The target is the sodium ion specific ATP synthase epsilon chain.

Target sequence: MATFKLEVVTPLKKVLDRDAEMVIMRTIEGDMGVMADHAPFVAELAVGEMKIKSANGEEAYFVSGGFLEISKEKTMILADEAIDVKEIDVERAKREAEIAKETLVKLKEDKDIAVTQKSLQEALTKVRIAEQYMHHL

Starting minibinder sequence: MKNISKEFIERLREILKGFDRVRFVILPTGKSYIVLIKDGEVLGHVRISEEDLKEIIEELGYDPNKTSDDPDAPYAKFYQEIDAEPLKEALE

In silico complex, binder last:
Amino acid sequence: MATFKLEVVTPLKKVLDRDAEMVIMRTIEGDMGVMADHAPFVAELAVGEMKIKSANGEEAYFVSGGFLEISKEKTMILADEAIDVKEIDVERAKREAEIAKETLVKLKEDKDIAVTQKSLQEALTKVRIAEQYMHHL
Amino acid sequence: MKNISKEFIERLREILKGFDRVRFVILPTGKSYIVLIKDGEVLGHVRISEEDLKEIIEELGYDPNKTSDDPDAPYAKFYQEIDAEPLKEALE
């Protein structure tokens, strides 16, 4: 199967470099799949799971924020956060979700509410994805 | 750069020391980034407000409402790669 260069970059480092057959991720417009020879494109990423299919198997990452950039030479995921699903600390994510829920009850400013709602969404998504992997096994 | 905090400018100056090119990206939603490039490799990025990035773009002599004419460039409100040195100088 045809492959393309896939790189995942967080603010301070490149965390992944693969020859991939397909990557599926969530954009703010919905789920999107990328294969070889995709036209140049940018899309804003939403909080969600990124799945990478390569000749050697599949891997999955929690991704939060950032954008996808497709060029002739490679596909770049410039993520605000990217964590291998196997490395998600589920208990910490559960605690973060509870703290965010408690914080939301107290907040009154729209900007503070939006930031905390995003943190809650991120934590709940980490829990959901990690638990799906645990139950699938 | 009157409207950008001094703390952010100092942090950006320090970050830029490791890089030789930058790419300014303003997504259709307004989310904005400075992509950090060294020797042809994208190695990081900095999140920035659309307003602050437009101020930087204007200070450098570009029109923030006029993206690249390159047919291979993706659709965005703004998408332009430049040498990092002019930006480093503007932040001094």
């Amino acid at each position: 199967m045809a492959t393309f260069k896939l790189e995942v970059v967080t603010p301070l480092k490149k965390v992944l470099d693969r020859d991939a057959e397909m990557v599926i991720m969530r954009t703010i417009e919905g789920d999107m799949g990328v294969m070889a020879d995709h036209a140049p494109f940018v899309a804003e990423l939403a909080v969600g799971e990124m799945k990478i299919k390569s000749a050697n198997g599949e891997e999955a990452y929690f991704v939060s924020g950032g954008f996808l950039e497709i060029s002739k030479e490679k596909t770049m995921i410039l993520a605000d956060e990217a964590i291998d699903v196997k490395e998600i600390d589920v208990e910490r994510a559960k605690r973060e979700a509870e703290i965010a829920k408690e914080t939301l009850v107290k907040l009154k400013e729209d900007k503070d509410i939006a930031v905390t709602q995003k943190s809650l969404q991120e934590a709940l998504t980490k829990v959901r994805i990690a638990e799906q992997y645990m139950h699938h096994l | 750069m009157k409207n950008i905090s001094k703390e952010f400018i100092e942090r950006l100056r320090e970050i830029l020391k490791g890089f030789d090119r930058v790419r300014f990206v303003i997504l259709p939603t307004g989310k904005s980034y400075i992509v950090l490039i060294k020797d042809g490799e994208v190695l990081g990025h900095v999140r920035i407000s659309e307003e602050d990035l437009k101020e930087i773009i204007e200070e450098l002599g570009y029109d923030p409402n006029k993206t690249s004419d390159d047919p291979d460039a993706p659709y965005a409100k703004f998408y332009q790669e430049i040498d990092a040195e002019p930006l480093k100088e503007a932040l001094e």

All structures and binding outcomes described here are computed predictions, not measurements.

What happens when the binder takes L36→V + V42→L? Predicted affinity falls sharply, and the starting design stays. Originally, binder V42 in strand 3 rests against target V9 and M76, while binder L36 in strand 2 only grazes target P11. The candidate cannot be placed reliably on the target, so its contacts offer no explanation. Even exchanges among similar hydrophobic residues can matter.

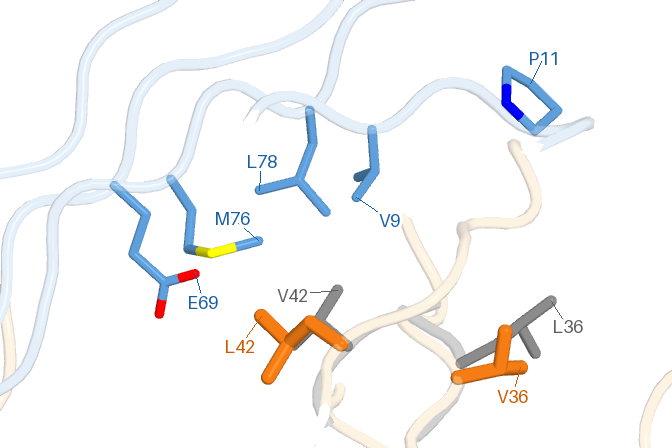
V42→L and L36→V, with old side chains in gray, new ones in orange, and target V9, P11, E69, M76 and L78 in blue. The close-ups each come from a single predicted structure, whose polar contacts are dashed; some don't hold up in repeat predictions, and the text doesn't count them.

How does H45→F + F78→M fare? It is predicted to improve binding and becomes the best design so far. In strand 3, binder H45 lies against target V9, T10, P11 and L78 and hydrogen bonds to the backbone of target A79. Phenylalanine trades that bond for packing against A79 and keeps the rest, including a backbone hydrogen bond with target P11. A nonpolar ring plausibly suits this largely hydrophobic patch. Binder position 78 has no lasting target contact either way, but its swap may also contribute.

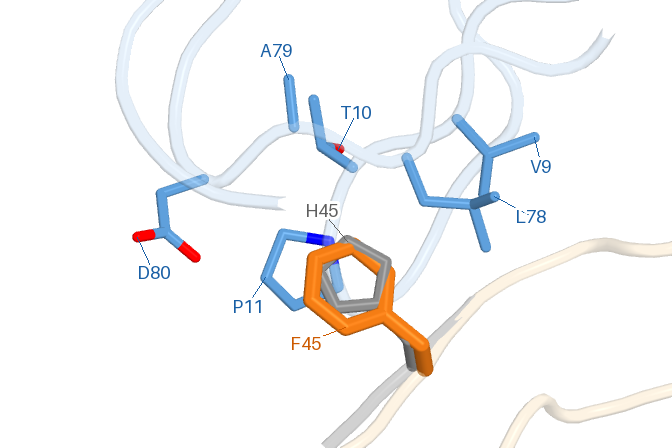
H45→F beside target V9, T10, P11, L78, A79 and D80.

With those swaps carried forward, what does Y33→Q + R47→Q do? The pair is predicted to be strongly deleterious. Binder position 33, in strand 2, still meets target F67, but without an aromatic ring. In strand 3, the salt bridge from binder R47 to target D80 becomes a hydrogen bond from glutamine, and binder K31 also loses its salt bridge to target E44. Poorer ring packing and weaker charge pairing could both be responsible.

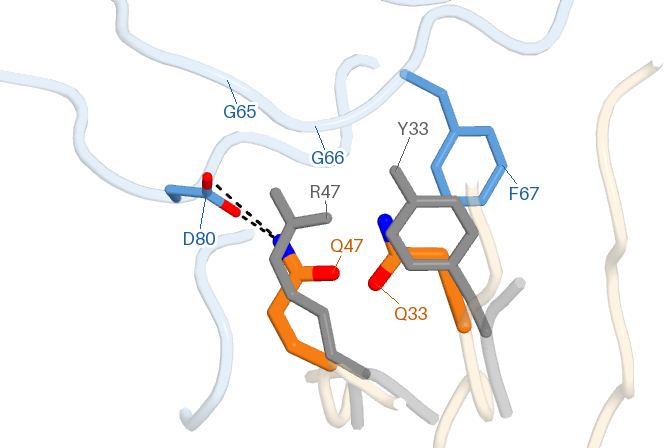
R47→Q and Y33→Q with target G65, G66, F67 and D80.

What about R23→N + P74→M? Predicted affinity falls. In strand 1, binder R23 pairs with the charge of target E69, which the shorter, neutral asparagine does not. Binder loop residue P74 nestles against target P40, F41 and V42, whereas methionine finds no stable partner. Binder Y75 picks up some of that packing, but backbone hydrogen bonds to target P11 and K13 disappear, so the cost may be spread across the interface.

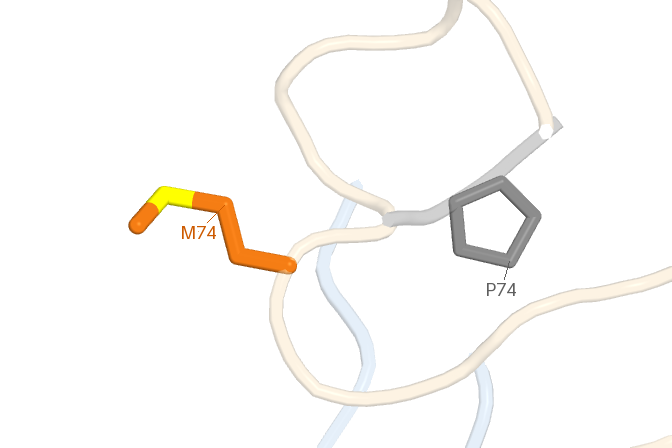
P74→M, with the old binder laid onto the new pose and no target residue near enough to draw.

Which way does E41→V + F45→K move the prediction? It is predicted to impair binding severely. The swaps remove binder E41, which forms a salt bridge with target K14, and the ring that covers the patch around target P11 and L78. No dependable bound arrangement emerges. Burying a charged lysine on that patch would probably be costly, though its effect cannot be separated from the loss of the glutamate.

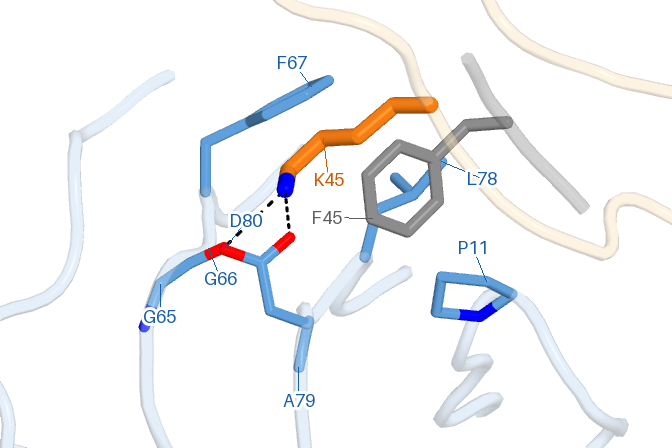
F45→K with target P11, G65, G66, F67, L78, A79 and D80.

How do the loop swaps T67→S + D72→N compare? Predicted affinity rises, making this the best design so far. Binder D72 only brushes target P40, but asparagine hydrogen bonds to the backbone of target F41 and I70 and leans on target V42. Its amide can donate hydrogen bonds, which a charged aspartate cannot, and this may suit exposed backbone. Binder position 67 makes no persistent contact before or after, and its share is unknown.

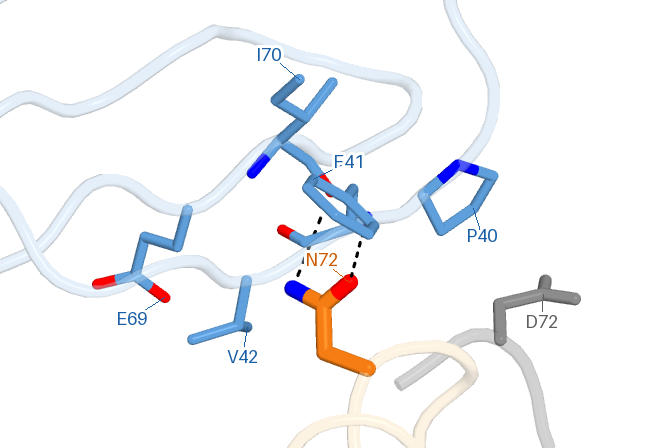
D72→N near target P40, F41, V42, E69 and I70, with the old binder laid onto the new pose.

What follows from adding Q80→R + I82→T to that design? There is a large drop in predicted affinity. Both positions lie in binder strand 4, and neither holds a contact with the target before or after, so the contacts do not explain the result. An effect on the binder's own fold is one possibility.

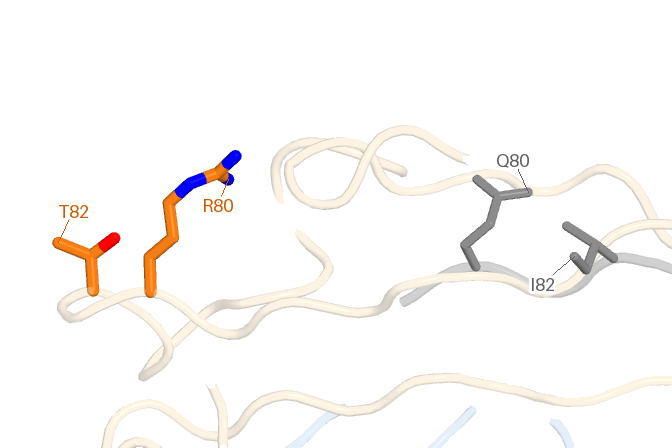
Q80→R and I82→T, with the old binder laid onto the new pose and no target residue near enough to draw.

Where does N72→W + Y75→I lead? These loop swaps are predicted to impair binding. Tryptophan gives up the asparagine's bonds to the target backbone and merely skims target P40. Binder Y75 lies against target F41 and V42, while isoleucine hardly reaches the latter. This edge of the site seems to reward particular shapes and hydrogen bonds more than hydrophobicity alone.

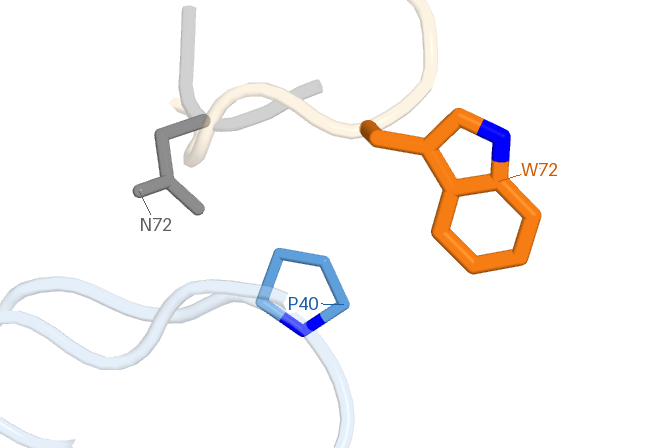
N72→W near target P40, with the old binder laid onto the new pose.

What is the effect of Y33→I + G44→L? Predicted affinity falls steeply. In the best design so far, binder Y33 meets target F67, and binder G44 in strand 3 sits lightly beside target V9, T10 and P11. The candidate has no trustworthy pose to inspect. Losing the ring, adding bulk in place of glycine, or both could be the cause.

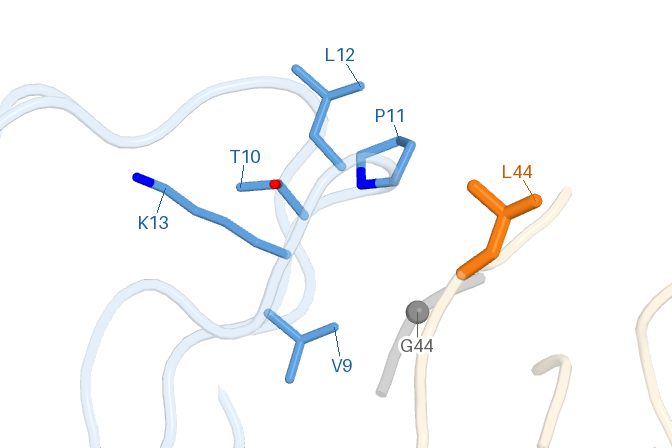
G44→L alongside target V9, T10, P11, L12 and K13.

And if the swaps are L27→N + N72→P? They are predicted to be highly deleterious. Binder L27 in strand 1 touches target E44 and F67, and the polar asparagine retains only F67. Proline at binder position 72 cannot donate hydrogen bonds, and the links to the backbone of target F41 and I70 vanish. Binder V35 also parts from target L78, suggesting that both sheet and loop fit less well.

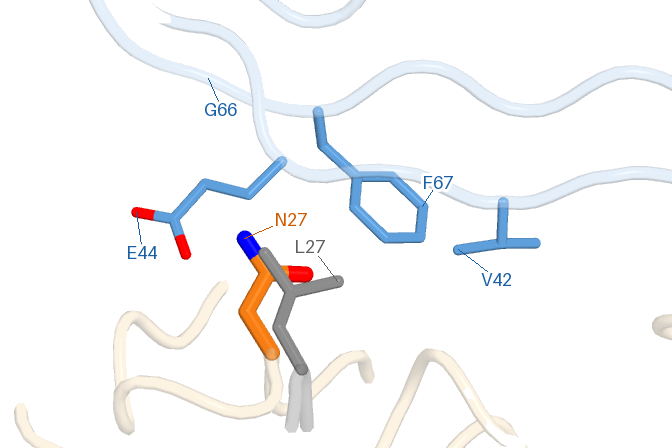
L27→N with target V42, E44, G66 and F67.

How does the binder respond to G44→L + R47→Y? Its predicted affinity falls. Leucine settles against target P11, but binder V42 loses touch with target V9. Tyrosine contacts target P11 and D80, replacing the salt bridge to D80 with a hydrogen bond. The new packing apparently does not repay these losses. Since leucine can be accommodated here, it is probably not the sole reason the earlier Y33→I + G44→L candidate lacks a reliable pose.

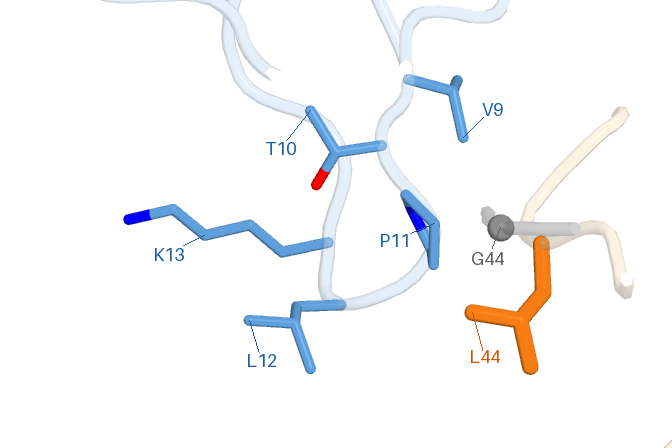
G44→L next to target V9, T10, P11, L12 and K13.

What comes of A76→T + Q80→R? The pair is predicted to be beneficial, and it is carried forward in the best design so far. Binder A76, in a loop, has no regular partner, whereas the larger, branched threonine reaches target V42. That added packing is a plausible source of the gain, although neither swap is tested alone. Binder R80 again makes no lasting target contact. Its presence here points to I82→T, alone or in combination, as the likelier problem in the earlier pairing.

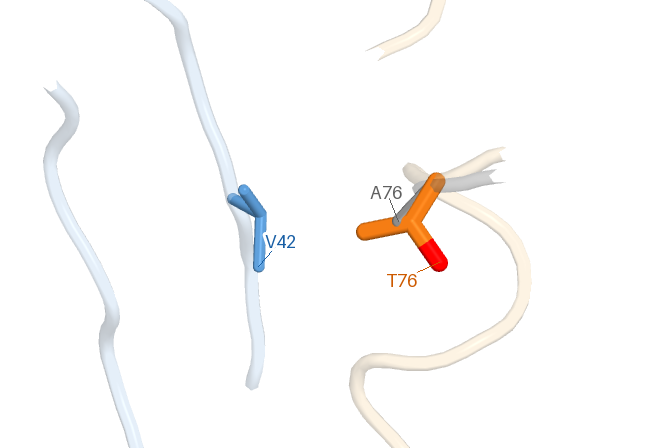
A76→T beside target V42.

What does K31→R + Y79→S change? It is predicted to impair binding. Binder K31 in strand 2 forms a salt bridge with target E44. Arginine still touches E44 but pairs with target D80 instead and comes near the like charge of target K118. In strand 4, binder Y79 lies against target E69 and hydrogen bonds to it, and the short serine does neither. Binder N72 also turns from the target backbone to E69. Keeping a residue's charge does not guarantee keeping its partner.

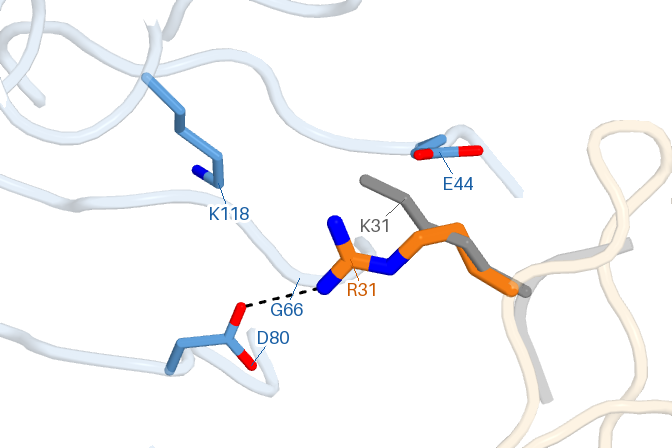
K31→R with target E44, G66, D80 and K118.

How does a candidate with L27→I + F45→V perform? Predicted affinity falls a long way. Isoleucine keeps the leucine's contacts with target E44 and F67. Valine holds on to target T10 and P11 but no longer reaches V9, L78 or A79, and binder V35 loses target L78 too. This suggests that binder position 45 needs size as well as hydrophobicity, though altered branching at position 27 may add to the cost.

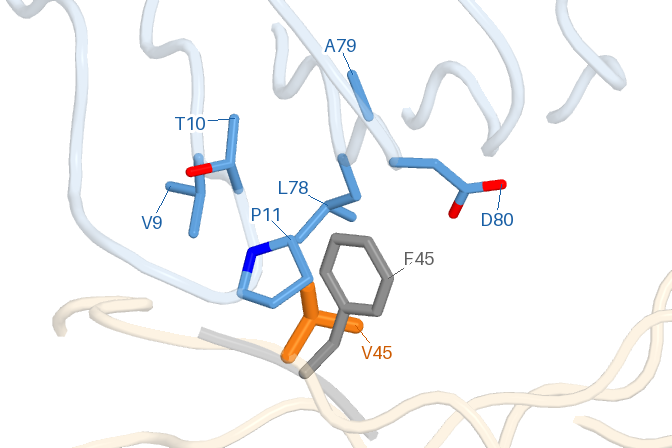
F45→V with target V9, T10, P11, L78, A79 and D80.

What should one expect from L27→M + Y33→F? The combination is predicted to be deleterious. Methionine adds target V42 and A43 to the leucine's contacts, and phenylalanine still meets target F67, so these contacts do not readily explain the decline. Binder K31 now sits near the positive charge of target K118. That repulsion, methionine's flexibility or the missing tyrosine hydroxyl might outweigh the broader packing.

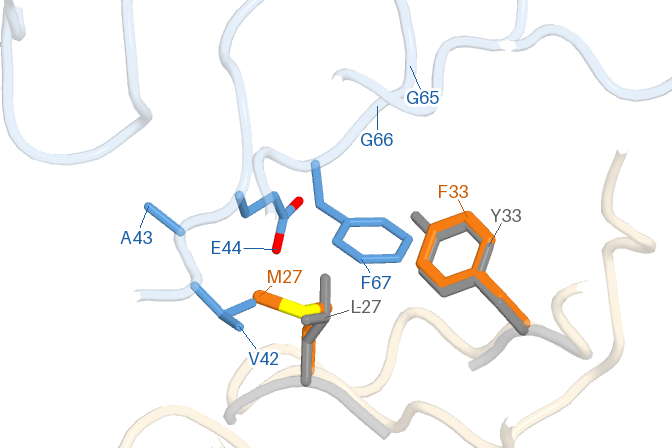
L27→M and Y33→F with target V42, A43, E44, G65, G66 and F67.

How does E41→D + G44→Y play out in strand 3? Predicted affinity falls. The shorter aspartate escapes the like charge of target E7 but loses the salt bridge to target K14, and only grazes target K74. Tyrosine rests on target P11 and hydrogen bonds to its backbone, yet binder V42 separates from target V9, and binder N72 loses its bond to target I70. The V9 contact also goes with G44→L + R47→Y, hinting that bulk at binder position 44 displaces its neighbors.

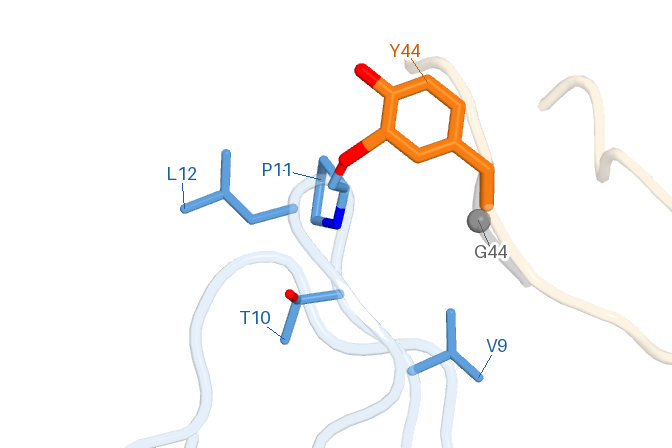
G44→Y beside target V9, T10, P11 and L12.

What happens with Y33→A + P71→F? It is predicted to impair binding greatly. Binder loop position 71 touches target P40 with either side chain, so phenylalanine gains no new partner. Alanine still contacts target F67, but offers much less surface than tyrosine. Binder V35 loses target L78, and binder N72 loses its bond to target I70. The missing tyrosine may loosen the interface, as may the loss of proline's rigidity.

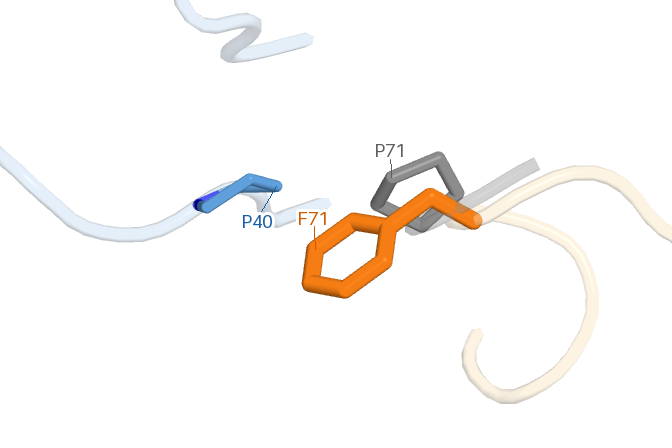
P71→F near target P40.

The best design overall carries H45→F + F78→M, T67→S + D72→N and A76→T + Q80→R. Its predicted affinity is far higher than that of the starting design, and its interface is modelled with confidence.

Final sequence: MKNISKEFIERLREILKGFDRVRFVILPTGKSYIVLIKDGEVLGFVRISEEDLKEIIEELGYDPNKSSDDPNAPYTKMYREIDAEPLKEALE

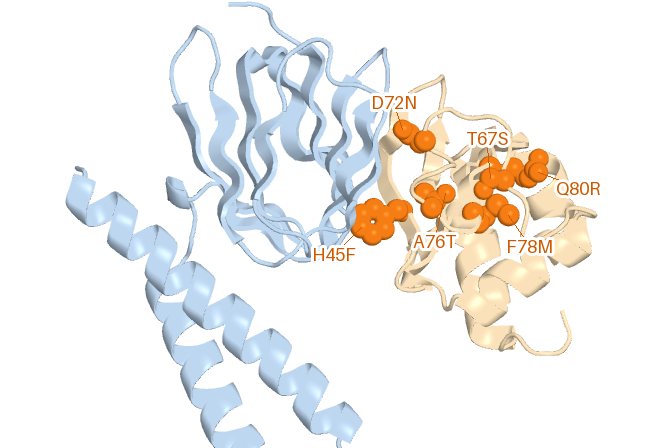
The whole final complex, with the target in pale blue, the binder in pale orange and the side chains that differ from the start as orange spheres.

For this target, the predictions favor a sheet with a hydrophobic center. Binder position 45 does best with a large nonpolar ring spanning target V9, T10, P11, L78 and A79. Nearby, binder V35 meets target L78, and binder V42 meets target V9 and M76. Binder V25, L27 and Y33 cover target F67. Every candidate that replaces L27 or Y33 has lower predicted affinity, though each also carries another swap.

Around that center, the predictions favor matched polar groups: binder R23 and Y79 with target E69, binder T29 and K31 with target E44, binder E41 with target K14, and binder R47 with target D80. In the binder's loop, they favor a small amide at position 72 for bonding to the target backbone, with P71, Y75 and T76 lying along target P40, F41 and V42.

Because the swaps come in pairs, the cautions are inferences. The predictions argue against a charged or small residue at binder position 45, bulk in place of G44, a polar replacement for I82, and giving up salt bridges or the loop's hydrogen bonds in exchange for extra packing.